The target was a winged helix-turn-helix transcriptional regulator from unclassified Caldilineaceae.

Target sequence: MAPVRRSRDVSVPELSEEPVSESSAKRNATDAATVSLAAAFKAVGHPVRLKILELLSRQSGPMCVCHIESNFVLSQPTISHHLRLLRRAGLVVSERRGTWIYYSTAKEGVATLQQFLNLIMPDHGEHTHGIPN

Starting binder, a nanobody (VHH) numbered sequentially along its chain: QVQLVESGGGLVQAGGSLRLSCAASGITFPLLFMGWYRQAPGKERELVAGIAPLEGITYYADSVKGRFTISRDNAKNTVYLQMNSLKPEDTAVYYCAALFLTNGFKLYWGQGTQVTVSS

Co-folded model of the target and the binder:
């Protein structure tokens, strides 16, 4: 029997002047963060974009769009579309070098997704015990 | 640990402009959201503008849309709020806030900077 730590059934407060500004602020920020996380995971959730990210992960440096395209049987406009979606989601960065645009993994964005997945692992931050938490 | 330092507040006449900045230091966790809240005397703290770095999604309160612009300098972990066409109703203490992914979502606050708009 897991102990239930419930103050979860709060009476609905009808009072004005309730001091909720800190929890409202955290809720605003959390809602915005969740939308952003979901958009980033949605951007990862495509076979072509997964393959682009895997390809970039094997490179020691940025990769030009022409070399990225050569790994696919897809048109350059199609590959550019997927790269734009990844860039907008914060998962790749682009840089112009002369006449070419180069792409590489956006470490901050990918690390954010990695850490979120670690957070939701069943054993994260806690020893496994026979007693449910 | 994480510290948020605001600057740029002050006294300005209605119709004027101010630029707030918030520099974050001590970053050891992914940043999920950074932005500005304000609190006028006797009122609740409200979101003014914010940015979520992953997709660069920006958020604005209806009362500031078209007048305020938020931007982020990733290289310096700094967020800016450009406030144009200021009104007396914008008078408040402005707080920088940042949400990090630690062992959950944790919100950190700056000390606040006063913005006073005289009519």
């Amino acid at each position: 029997m897991a102990p239930v730590r419930r103050s979860r059934d709060v009476s609905v407060p009808e009072l004005s002047e309730e001091p909720v500004s800190e929890s409202s602020a955290k809720r605003n920020a959390t809602d915005a963060a969740t939308v952003s996380l979901a958009a980033a995971f949605k951007a990862v959730g495509h076979p072509v974009r997964l393959k682009i990210l895997e390809l970039l992960s094997r490179q020691s440096g940025p990769m030009c769009v022409c070399h990225i395209e050569s790994n696919f049987v897809l048109s350059q406009p199609t590959i550019s579309h997927h790269l734009r979606l990844l860039r907008r989601a914060g998962l790749v960065v682009s840089e112009r070098r002369g006449t070419w645009i180069y792409y590489s993994t956006a470490k901050e964005g990918v690390a954010t997704l990695q850490q979120f997945l670690n957070l939701i692992m069943p054993d994260h931050g806690e020893h496994t015990h026979g007693i449910p938490n | 640990q994480v510290q948020l330092v605001e600057s740029g507040g002050g006294l300005v006449q209605a119709g004027g402009s101010l630029r707030l900045s918030c520099a974050a230091s001590g970053i050891t966790f992914p940043l999920l959201f950074m932005g500005w809240y304000r609190q006028a005397p006797g009122k609740e703290r409200e979101l003014v503008a914010g940015i979520a770095p992953l997709e660069g999604i920006t958020y604005y309160a209806d009362s500031v849309k078209g007048r305020f612009t938020i931007s982020r300098d990733n290289a310096k972990n700094t967020v800016y709020l450009q406030m144009n066409s200021l009104k007396p109703e914008d008078t408040a203490v402005y707080y920088c806030a940042a949400l990090f992914l630690t062992n959950g979502f944790k919100l950190y606050w700056g000390q606040g900077t006063q913005v006073t708009v005289s009519s």

All structures and binding effects were predicted from computer-generated interfaces, not measured.

The first design made the change G56S in the binder's CDR2, where the glycine had no stable contact with the target. Given this serine, the binder was predicted to bind far worse. The model could not place it reliably on the target, and the contacts did not explain why.

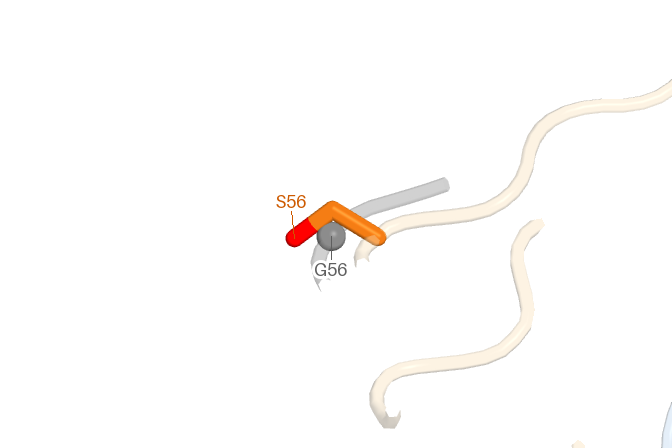
G56S, with no target residue near enough to draw; close-ups show the old side chain in gray, the new one in orange and target residues in blue. Only one of the repeated predictions is pictured each time, with dashes for its possible hydrogen bonds; the discussion ignores those that don't recur across predictions.

The next design combined F33T and L101R. In CDR1, F33 had rested on target A29 and A32, while L101 in CDR3 had lain against target Q115 and F116, with a backbone hydrogen bond to Q115. Per the model, binding moved sharply downward from the running best. No dependable arrangement emerged. Shrinking one hydrophobic side chain and charging another could each have cost nonpolar contact, but their effects could not be separated.

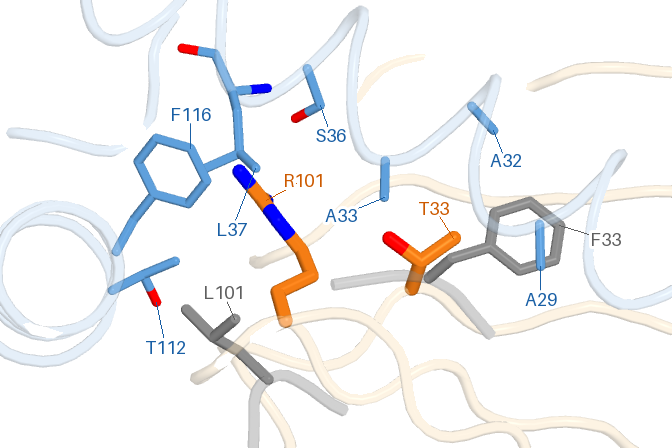
F33T and L101R laid onto the earlier pose, with target residues including A29, A32 and F116.

G104I replaced a CDR3 glycine that only grazed target L119. The mutant was expected to bind much less avidly than the running best. Its position on the target was uncertain; possibly the loop could not accommodate a side chain that branches so close to the backbone.

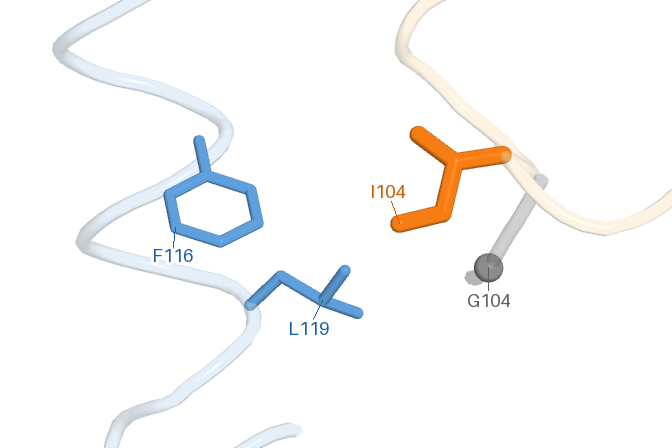
G104I laid onto the earlier pose, beside target F116 and L119.

P30F changed a CDR1 proline that sat against target T112 and Q115. The computed effect on binding was neutral, and the change was not kept. The phenylalanine retained both partners and added target A111, but the binder shifted and its L101 lost the backbone hydrogen bond to Q115. The gain and the loss may have offset each other.

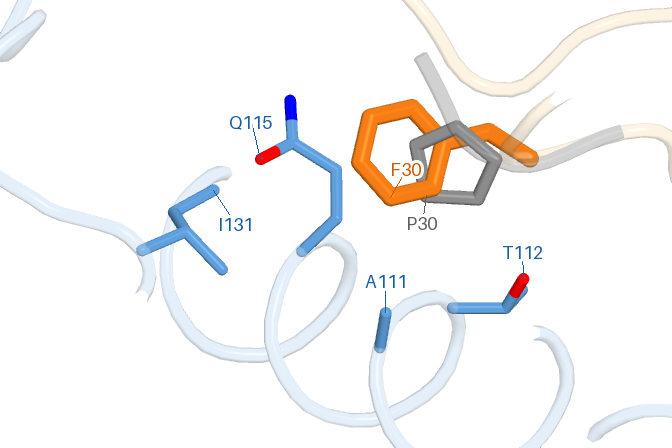
P30F with target A111, T112, Q115 and I131.

E55G removed a CDR2 glutamate side chain that had leaned on target A89. As modeled, it appeared to enhance binding, and this design became the running best. The glycine only brushed target R88, A89 and G90, but the binder shifted and its neighboring L54 gained a backbone hydrogen bond to target S36. A smaller, more flexible residue probably let the loop settle more favorably, so the benefit may have come through a neighbor's contacts.

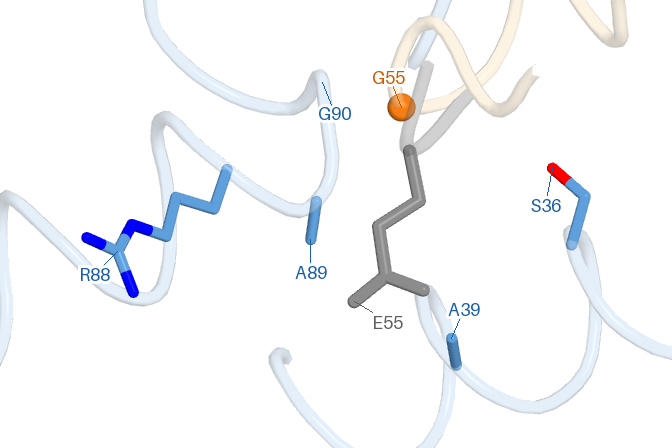
E55G with target S36, A39, R88, A89 and G90.

With E55G carried forward, the next design added F33H in CDR1 and L99I in CDR3. Both old residues had touched target A29, and F33 also reached A32. In summary, the prediction was a large setback. H33 kept only A32, while I99 met target A29 and A33. Some contacts formed elsewhere, but hydrogen bonds from binder Y37 to the target A25 backbone and from the binder F105 backbone to target K26 disappeared. The more polar histidine may have covered the alanines poorly, although the altered branching at position 99 could also have been responsible.

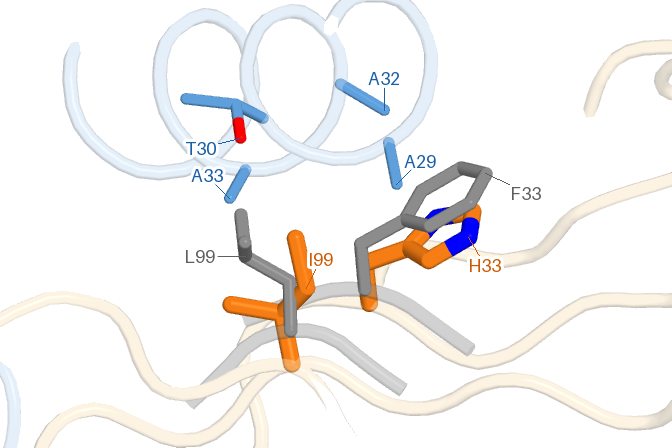
F33H and L99I with target A29, T30, A32 and A33.

G56S was then made on the E55G background, where binder G56 still lacked a steady partner. Given serine here, the binder was predicted to bind about as before, and glycine stayed. The serine found no steady partner either. The contrast with the first design suggested that tolerance for a change can depend on the adjacent residue.

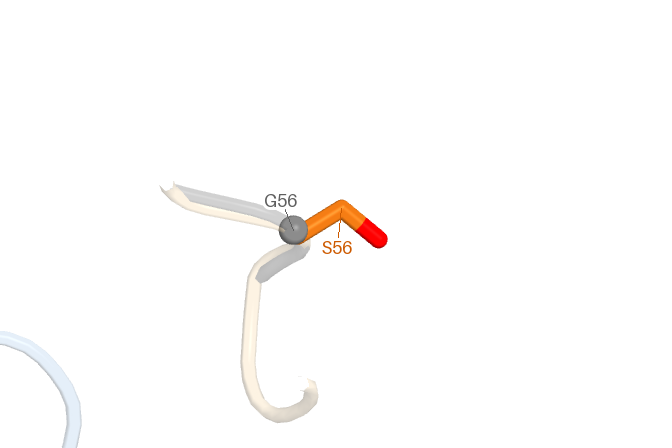
G56S, with no target residue close enough to be shown.

L32H and F33Y altered neighboring CDR1 residues, the leucine having covered target A33 and the phenylalanine target A29 and A32. Per the model, binding fell far below that of the running best. The complex could not be modeled with confidence. Both changes brought polar groups toward alanine methyl groups, which cannot form hydrogen bonds, a plausible cost for either one.

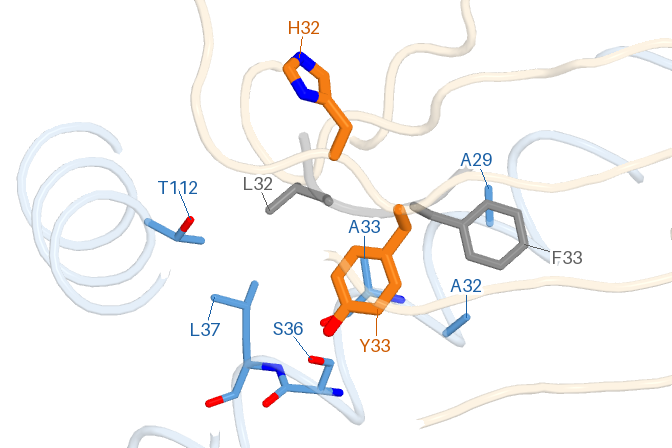
L32H and F33Y laid onto the earlier pose, with target residues including A29, A32 and A33.

F33Q came together with F105N in CDR3. F33 had covered target A29 and A32, while F105 had contacted target T30 and hydrogen-bonded through its backbone to K26. This mutant was expected to bind far less avidly than the running best. It had no convincing placement. Trading two aromatic rings for small amides likely removed useful hydrophobic surface, though neither change was tested alone.

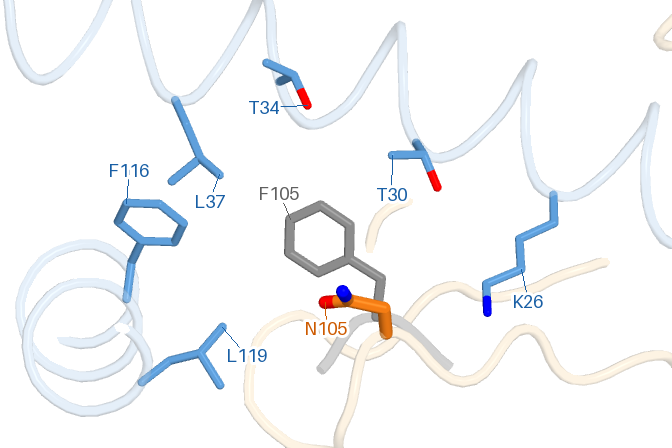
F105N laid onto the earlier pose, with target residues including K26, T30, T34 and L37.

G104K returned to the binder glycine that skimmed target L119. Its predicted effect was neutral, and it was not adopted. The lysine likewise made only glancing contact with L119. Size alone therefore seemed not to explain the isoleucine result: lysine is long but unbranched, and its charged tip is comfortable in water.

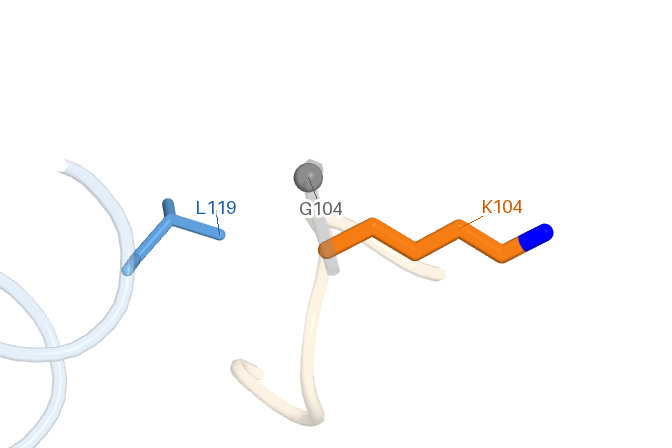
G104K beside target L119.

P53E replaced a CDR2 proline with no lasting target contact. In the model it appeared to leave binding unaffected, so proline remained. The glutamate also stayed unengaged. Binder F105 gained contact with target L37, while binder L54, I57 and Y59 lost interactions with target A40, S36 and A32, respectively, apparently at little net cost.

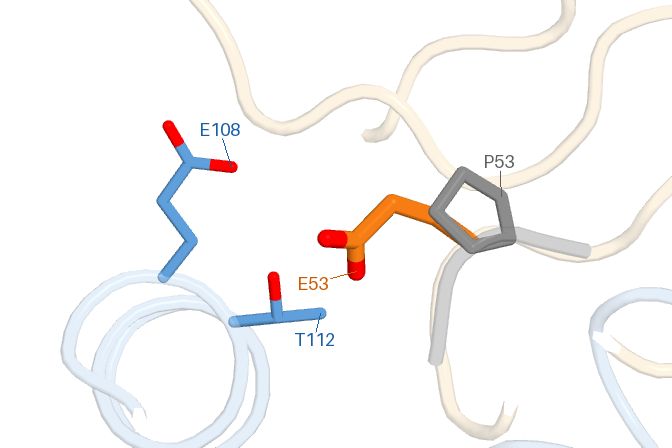
P53E with target E108 and T112.

G55S changed the binder glycine lying lightly against target R88, A89 and G90. The predicted verdict was a neutral change, and G55 was retained. The serine hydrogen-bonded to target S36, and as the binder shifted, its L54 exchanged a backbone hydrogen bond to S36 for one to the target G90 backbone. Binder Y59 also lost its bond to the target A32 backbone. A small residue seemed to fit here, rearranging contacts without a net gain.

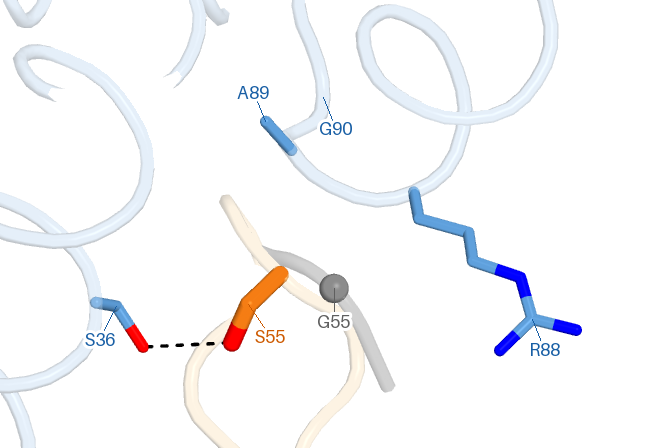
G55S with target S36, R88, A89 and G90.

L32Y was paired with I57F in CDR2. The leucine had touched target A33, and the isoleucine target S36. Given both changes, the binder was predicted to bind much worse. No trustworthy complex resulted. Either aromatic ring may have been too bulky so close to the target helix.

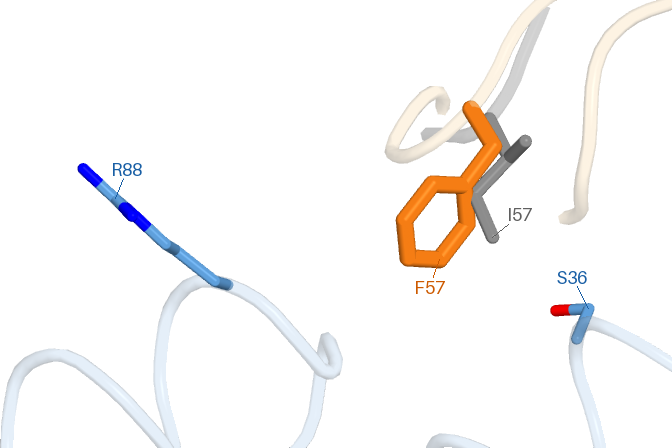
I57F laid onto the earlier pose, with target S36 and R88.

P30Y and L99Q replaced the binder residues resting on target T112 and Q115 and on target A29, respectively. Per the model, binding dropped steeply relative to the running best. The binder's placement was unresolved. Since position 30 had earlier accepted phenylalanine, a polar glutamine against A29 was the likelier cause, but the pair did not isolate it.

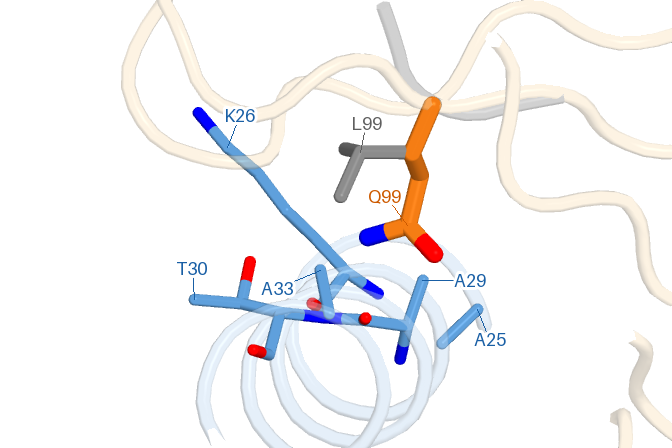
L99Q laid onto the earlier pose, with target A25, K26, A29, T30 and A33.

I57S in CDR2 was combined with N103D in CDR3. The isoleucine had lain against target S36, and the asparagine had just reached target L119. The mutant was expected to bind more avidly than the running best, and it took that place. S57 had no steady contact, D103 still only grazed L119, and binder Y59 lost its hydrogen bond to the target A32 backbone. These contacts did not explain the gain, and neither change could be credited alone.

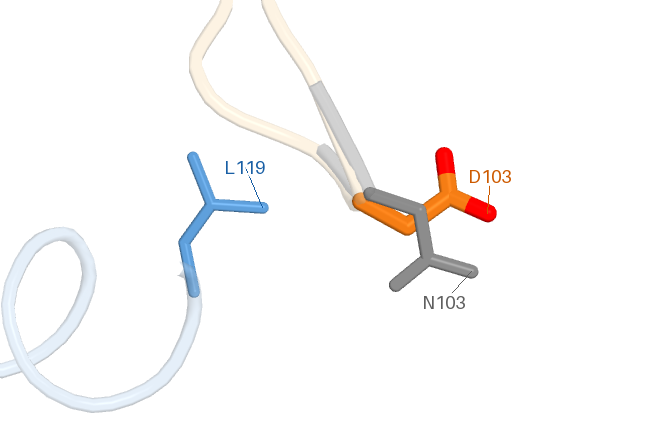
N103D beside target L119.

On that background, G55F and G104S replaced binder glycines that lightly touched target R88, A89 and G90 and target L119, respectively. The computed effect was strongly detrimental. F55 pressed against target S36, A39, R88 and A89, while binder L54 lost its packing against S36 and gained target T112. The ring may have crowded L54 out of its preferred position, although a cost from S104 could not be excluded.

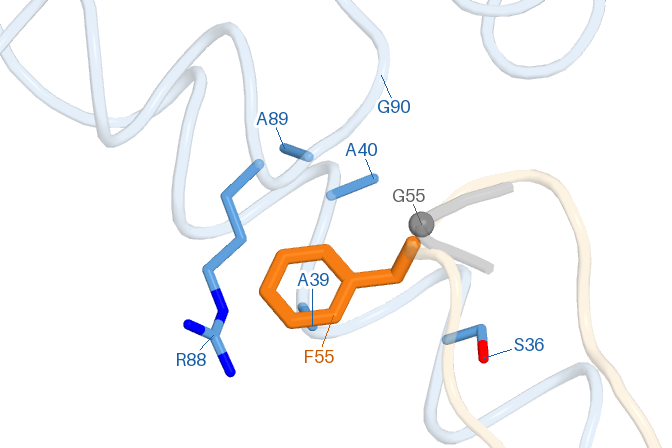
G55F with target S36, A39, A40, R88, A89 and G90.

L54S changed the CDR2 leucine that nestled among target S36, L37, A40 and G109 and made a backbone hydrogen bond to S36. The prediction amounted to a major setback. The model found no reliable way to seat this binder, probably because serine was too small and polar to fill a largely nonpolar site between helices.

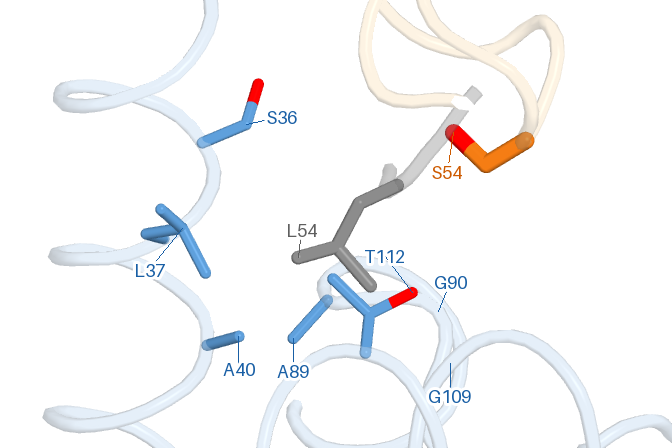
L54S laid onto the earlier pose, with target residues including S36, L37, A40 and G109.

The best design overall carried E55G, I57S and N103D. It was predicted to bind far better than the start, with moderate confidence in its modeled interface.

Final sequence: QVQLVESGGGLVQAGGSLRLSCAASGITFPLLFMGWYRQAPGKERELVAGIAPLGGSTYYADSVKGRFTISRDNAKNTVYLQMNSLKPEDTAVYYCAALFLTDGFKLYWGQGTQVTVSS

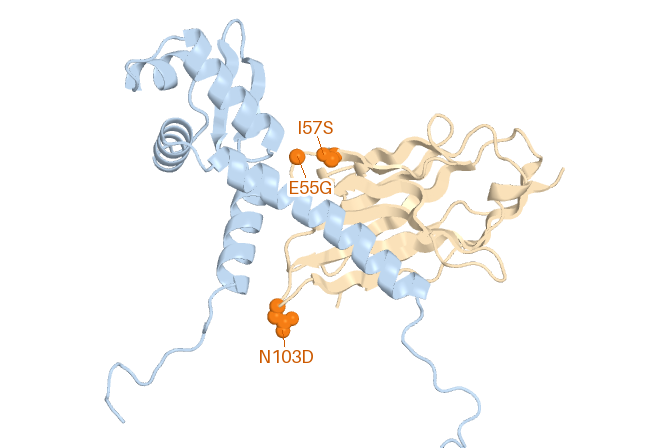
The final complex, with the target in pale blue, the binder in pale orange and the side chains that differ from the start as orange spheres.

The predictions favored hydrophobic coverage of the target's alanine-rich helical surface. Binder L32, F33, Y59 and L99 covered target A29, A32 and A33, while binder Y37, L107 and W109 gathered around target A25. Binder F105 lay along target T30, T34 and L37, and binder P30 and L101 met the helix bearing target T112, Q115 and F116. The clearest single case for a sizable nonpolar side chain was binder L54. Support for keeping L32, F33, L99, L101 and F105 came from paired changes and was less direct.

Around this core, the predictions favored glycine or serine at binder position 55, and S57 together with D103. They tolerated F30, E53 and K104 without benefit, and S56 only alongside G55. They argued against isoleucine at 104, bulk at 55, and polar replacements for the hydrophobic residues facing the target's alanines.